Side-chain swaps in a minibinder against a chagasin domain protein

The target was a proteinase inhibitor I42 chagasin domain-containing protein from Chitinophagaceae, possibly a single domain of it. The site consisted mainly of loops and adjoining strands, faced by three helices of a 75-residue minibinder. All structures and outcomes were computed from predicted interfaces, and none was measured.

Target sequence: MQEYQLSESDNGKKLQLKMDDHIVIKLPSSPGTGYNWEVQPNNHFMVSHQYTTQSDAGVGAGGMDVFELNPQTQVQNGSIRFIYRRAWEDASKAGKTFSISYQIQ

Starting binder sequence: SEEEDLKLIIKFLKELYKANGGELTENMKDQLYDFAKEALEYVKKVKKEKPNMNEEEFKKVIIEFFKLGDEYEKQ

This is the structural model for those sequences.
């Protein structure tokens, strides 16, 4: 059993996972612009998503999108992708992306 | 009033969200509310120069605020 803590700098990382491993991904977002991170469809993990904000913390206050990924099935090669956009705008307007690739054994 | 303006902003954001095919979750409602509070501050600044905006003008001001946020995100 291993827990992986990932941030924006881990974009493109490849992981060797076991079914009882756990991934936490923390991606900064901007409540003042309406942009947030969204996970794209993936059936290899159970994904939970929490959003936190520091809207009253003054200049430079930001939000954080936290995703917890729990493996659901064995996979030889997989990837999971996140996009950064406003939920009310078309996905083609995404500003940034984050992805990881993996095997789940 | 500020409360009425905030309600209009939230209503507009919900309309855009539904037009994009999404379903509002409790988490997304919190995100919309946080953004709407920021948009309200921008609206208050514009109202000092243009206090009698109709609904279409109000929506255009909100869209202008989207564009300002887009420029910020590009930096």
């Amino acid at each position: 059993m291993q827990e992986y803590q990932l941030s924006e700098s881990d974009n493109g990382k490849k992981l060797q996972l076991k079914m009882d491993d756990h991934i936490v991904i923390k991606l900064p977002s901007s409540p003042g612009t309406g942009y947030n991170w969204e996970v794209q469809p993936n059936n290899h993990f159970m994904v939970s998503h929490q959003y936190t904000t520091q809207s009253d913390a003054g200049v430079g206050a930001g939000g954080m999108d936290v995703f917890e990924l729990n493996p659901q099935t064995q996979v030889q090669n997989g990837s999971i992708r996140f996009i950064y956009r406003r939920a009310w705008e078309d996905a083609s307007k995404a500003g940034k992306t984050f992805s990881i690739s993996y095997q789940i054994q | 009033s500020e409360e009425e303006d905030l309600k209009l902003i939230i209503k507009f954001l919900k309309e855009l969200y539904k037009a994009n095919g999404g379903e509002l979750t409790e988490n997304m409602k919190d995100q919309l509310y946080d953004f709407a509070k920021e948009a309200l501050e921008y609206v208050k600044k514009v109202k000092k120069e243009k206090p009698n905006m109709n609904e279409e003008e109000f929506k255009k001001v909100i869209i202008e605020f989207f564009k300002l946020g887009d420029e910020y995100e590009k930096q």

Each design was built on and compared with the current lead, initially the starting binder.

The first design made the swap L13I in helix 1, where binder Leu13 rested against target Trp88. Once L13I was in the sequence, predicted affinity was about unchanged, and the swap was not kept. Ile13 still touched Trp88, suggesting that either aliphatic shape served, although binder Asn20 lost its hydrogen bond to the backbone of target Ala87.

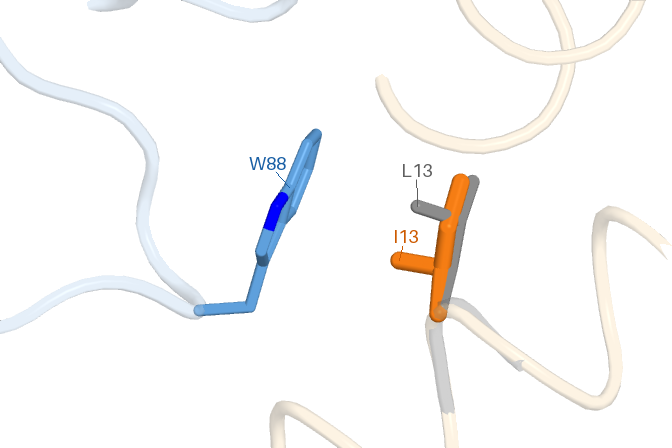
The L13I swap, with the old side chain in gray, the new one in orange and target Trp88 in blue. Only one of the repeated predictions is pictured each time, with dashes for its possible hydrogen bonds; the description keeps to bonds found in a majority of the models.

F35M replaced a helix 2 phenylalanine that lay across target Gly32, Thr33, Gly34 and Trp88. In the F35M variant, the binder's modelled hold on the target was far weaker, so Phe35 stayed. No reliable binding arrangement emerged. A flat ring probably covered this glycine-rich surface better than a flexible chain could.

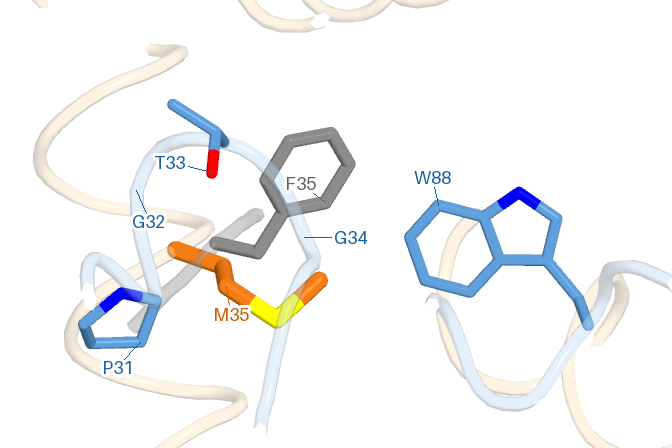
F35M beside target Gly32, Thr33, Gly34 and Trp88.

The next design combined L32D, D70S and E73K. Binder Leu32, in helix 2, touched target Trp88. In helix 3, Asp70 hydrogen-bonded to target Tyr35 and formed a salt bridge with Arg86, while binder Glu73 hydrogen-bonded to target Ser30, Thr33 and Tyr84. The combination was expected to weaken the complex greatly and was dropped. The binder could not be placed with confidence. A charge beside the tryptophan or the loss of either acid could have been responsible.

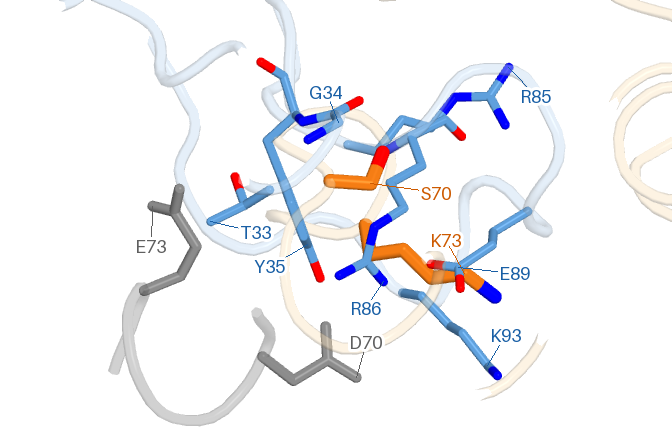
E73K and D70S laid onto the earlier design's pose, near target Thr33, Tyr35 and Arg86.

N20Y altered helix 1, where Asn20 hydrogen-bonded to the backbone of target Ala87 and Glu89 and leaned on Trp88 and Glu89. With N20Y in the sequence, predicted affinity was lower, and the current lead stood. The new contacts were uncertain, but a bulky ring was probably unable to reproduce the small amide's backbone bonds.

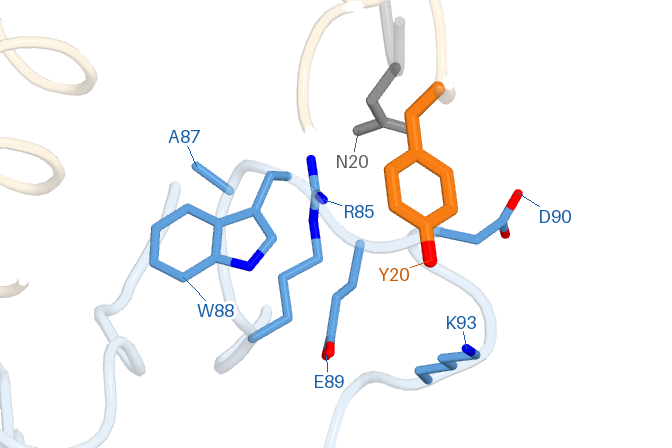
N20Y beside target Ala87, Trp88, Glu89 and Asp90.

N20E exchanged the same loop-binding amide for a longer, acidic side chain. In this variant, the binder's computed hold was far weaker, and Asn20 was retained. Again no dependable pose was found. Glutamate cannot donate side-chain hydrogen bonds, and it may also have been repelled by target Glu89 and Asp90.

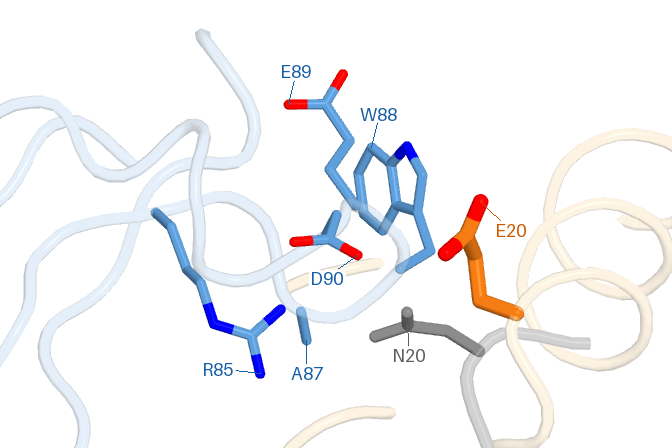
N20E with target Ala87, Trp88, Glu89 and Asp90.

N20K, G69E and E73K changed the binder's hydrogen-bonding Asn20 and Glu73 together with Gly69 of helix 3, which grazed target Thr33 and Arg86. The set was expected to weaken the complex severely and was discarded. Its placement was unresolved. Lost hydrogen bonds and crowding at position 69 were both plausible causes, but they could not be separated.

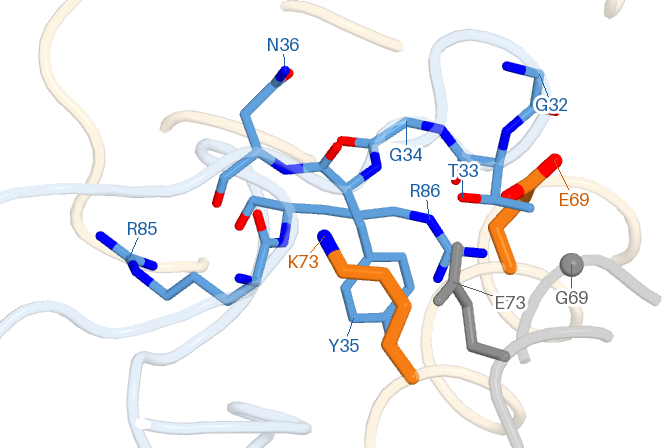
E73K and G69E laid onto the earlier design's pose, near target Thr33, Tyr35 and Arg86.

Y17L replaced the helix 1 tyrosine that sat against target Ala87 and Trp88. Once Y17L was present, predicted affinity was much higher, and this design became the current lead. Leu17 touched the same two residues. Elsewhere, binder Asn27 gained a hydrogen bond to the backbone of target His49, and binder Asp34 gained one to target Tyr51. The smaller side chain may have let helix 2 settle closer to the target.

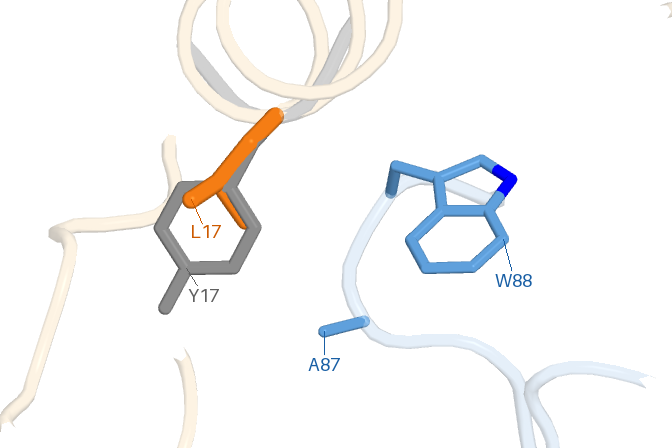
Y17L against target Ala87 and Trp88.

D34E lengthened the helix 2 aspartate that now bonded to target Tyr51. In the D34E variant, the modelled hold was weaker, so the current lead kept Asp34. Glu34 only brushed Tyr51, and the bond from binder Asn27 to target His49 disappeared. In this setting, the extra methylene probably carried the carboxylate out of position.

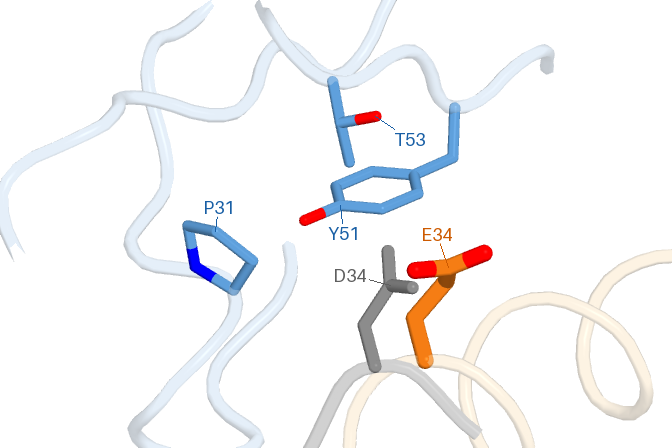
D34E near target Pro31, Tyr51 and Thr53.

E73T shortened the helix 3 glutamate that bonded to target Ser30, Thr33 and Tyr84 and lay against Tyr35. The swap was expected to weaken the complex sharply and was not adopted. Thr73 still touched both tyrosines but made none of those hydrogen bonds, suggesting that the position needed glutamate's reach and its carboxylate.

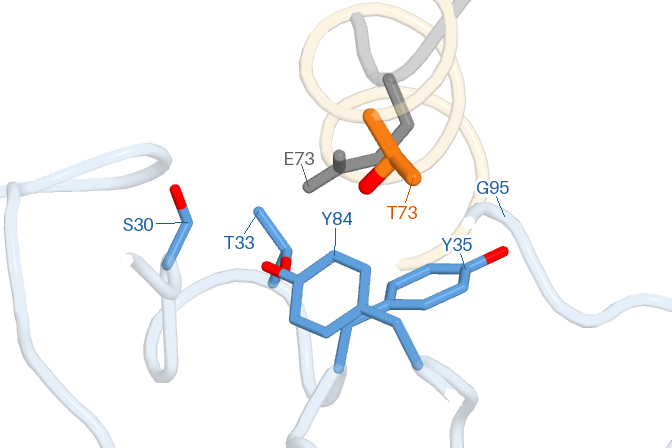
E73T among target Ser30, Thr33, Tyr35 and Tyr84.

M28I changed a helix 2 methionine in contact with target Ala87. With M28I in place, predicted affinity was higher, and the swap joined Y17L in the current lead. Ile28 also met Ala87. Binder Asn20 shifted a backbone hydrogen bond from target Glu89 to Trp88 and no longer packed against the latter. A stiffer, branched side chain may have fitted better, though the contacts gave no clear explanation.

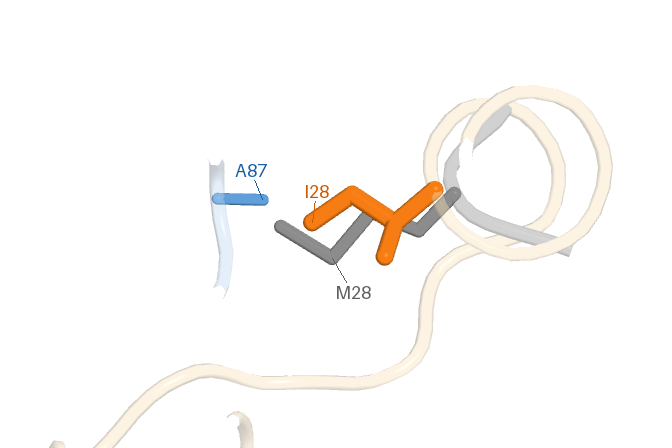
M28I beside target Ala87.

L16F, Q31V and Y72F placed one swap in each helix. Binder Leu16 had touched target Trp88, binder Gln31 target Asn36 and Tyr51, and binder Tyr72 target Thr33. In this variant, the computed hold was far weaker, and none of the swaps was kept. All three new residues retained those partners, Val31 added target Gly34, and binder Asn20 rearranged its backbone bonds. These contacts neither explained the loss nor singled out a swap.

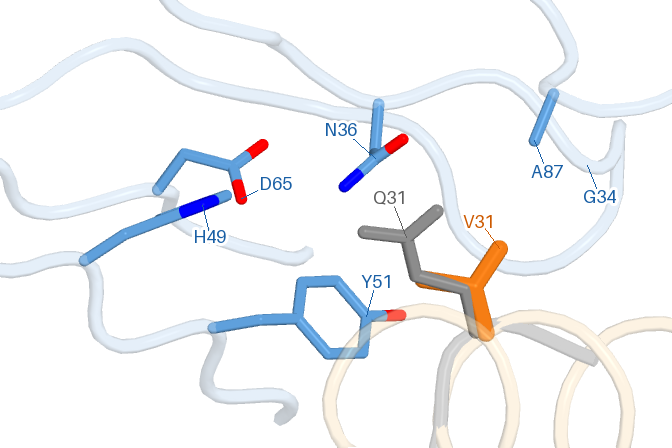
Q31V near target Gly34, Asn36 and Tyr51.

L32F enlarged the helix 2 leucine that abutted target Trp88. It was expected to weaken the complex greatly, so Leu32 remained. Phe32 still met Trp88, and binder Gln31 gained a hydrogen bond to target Asp65. However, binder Ile28 lost contact with target Ala87, and binder Asp34 lost its bond to target Tyr51. The larger ring probably displaced the helix.

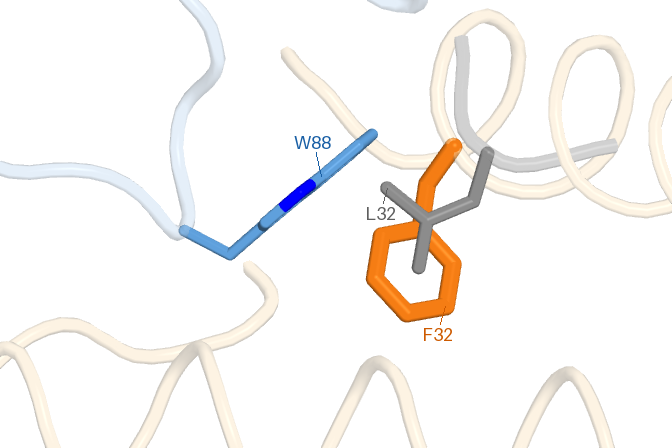
L32F against target Trp88.

Another design combined L17V, E38L and G69W. Binder Leu17 had touched target Ala87 and Trp88, and binder Gly69 had skimmed target Thr33 and Arg86. Glu38, in helix 2, had touched target Gly32 and bonded to the backbone of Gly60. Once these swaps were in, predicted affinity was far lower, and all were set aside. The model gave no trustworthy pose. Tryptophan may have been too large for the space at position 69, although either other swap could have contributed.

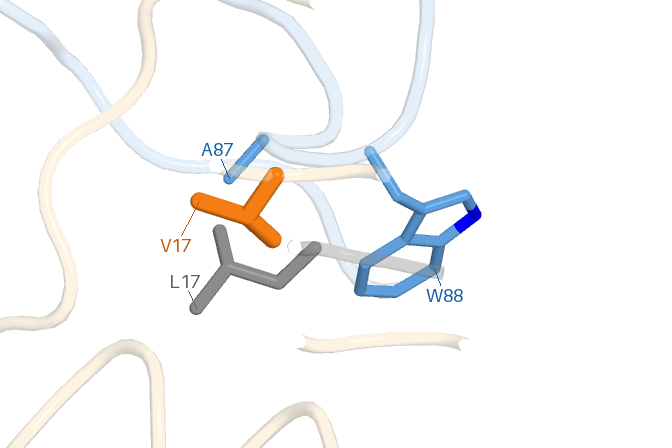
L17V beside target Ala87 and Trp88.

D30N, D34E and E38Y ran along helix 2. Binder Asp30 had rested on target Tyr51, binder Asp34 had hydrogen-bonded to it, and binder Glu38 had contacted target Gly32 and Gly60. In this variant, the modelled hold was stronger, and all three swaps entered the current lead. Asn30 scarcely reached Tyr51, Glu34 lay against target Tyr51 and Thr53, and Tyr38 covered target Pro31 and Gly32. Binder Asn27 also came to rest on target His49. Aromatic rings often stack well on proline, but no design isolated E38Y. D34E had been unfavorable alone, so its effect was apparently offset or altered in the new context.

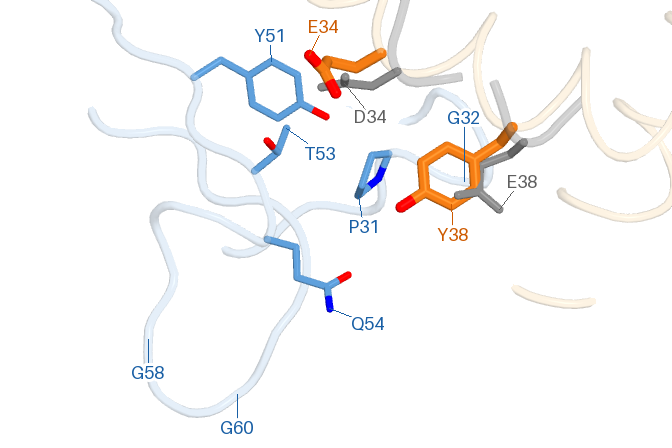
E38Y and D34E near target Pro31, Gly32, Tyr51 and Thr53.

Q31Y replaced the helix 2 glutamine lying against target Asn36 and Tyr51. The swap was expected to weaken the complex and was left out. Tyr31 kept both partners, so the contacts did not account for the result. A slender, flexible amide may simply have suited the space better.

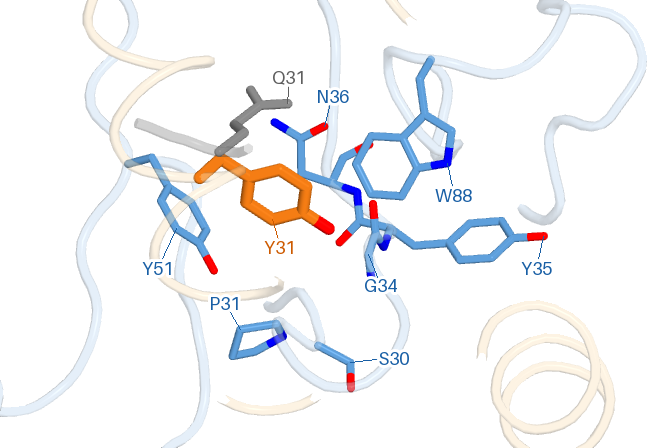
Q31Y beside target Asn36 and Tyr51.

F35S removed the binder ring that spanned target Gly32, Thr33, Gly34 and Trp88. With F35S in the sequence, predicted affinity was far lower, and Phe35 was retained. Ser35 hydrogen-bonded to the backbone of target Pro31 and still touched Trp88, but lost the other three contacts. Together with F35M, this suggested that broad aromatic coverage mattered more here than an added polar bond.

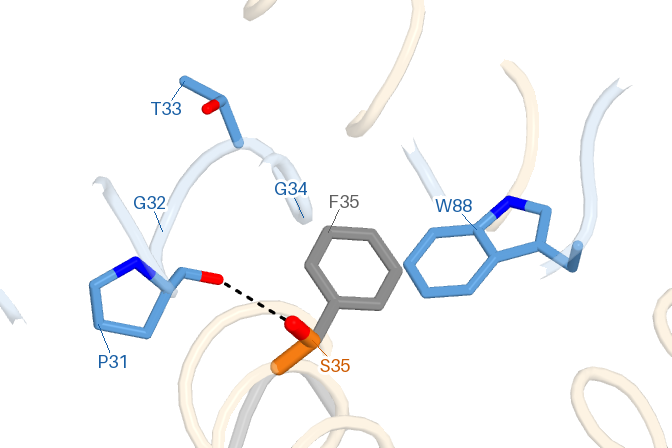
F35S with target Pro31, Gly32, Thr33, Gly34 and Trp88.

The best design overall carried Y17L, M28I, D30N, D34E and E38Y. It was predicted to bind far better than the starting binder, with a confidently modelled interface.

Final binder sequence: SEEEDLKLIIKFLKELLKANGGELTENIKNQLYEFAKYALEYVKKVKKEKPNMNEEEFKKVIIEFFKLGDEYEKQ

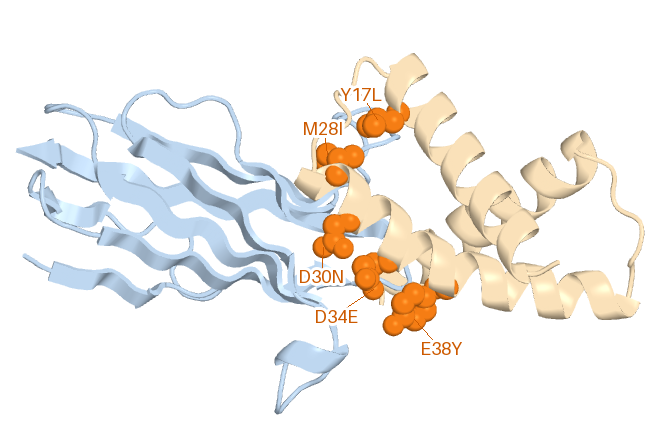
The final complex, with the target in pale blue, the binder in pale orange and side chains that differ from the start as orange spheres.

Overall, the predictions favored a hydrophobic cradle around target Ala87 and Trp88, built from binder Leu13, Leu16, Leu17, Ile28, Leu32 and Phe66. Leucine was preferred to the aromatic residues tried at positions 17 and 32, while position 13 also accepted isoleucine. Rings were favored over the target stretch from Pro31 to Gly34, supplied by binder Phe35 and, less certainly, Tyr38. The preferred polar groups were a small amide at binder position 20 for the Trp88 loop backbone, glutamine at 31 beside target Asn36 and Tyr51, and glutamate at 73 reaching target Thr33 and Tyr84. Binder Asp70 paired with target Arg86, though it was never tested alone. The predictions argued against removing the ring at binder position 35, shortening Glu73, or placing bulk or negative charge at 20. On the weaker evidence of combined swaps, they also disfavored charge at 32, lysine at 20 or 73, and large side chains at 69.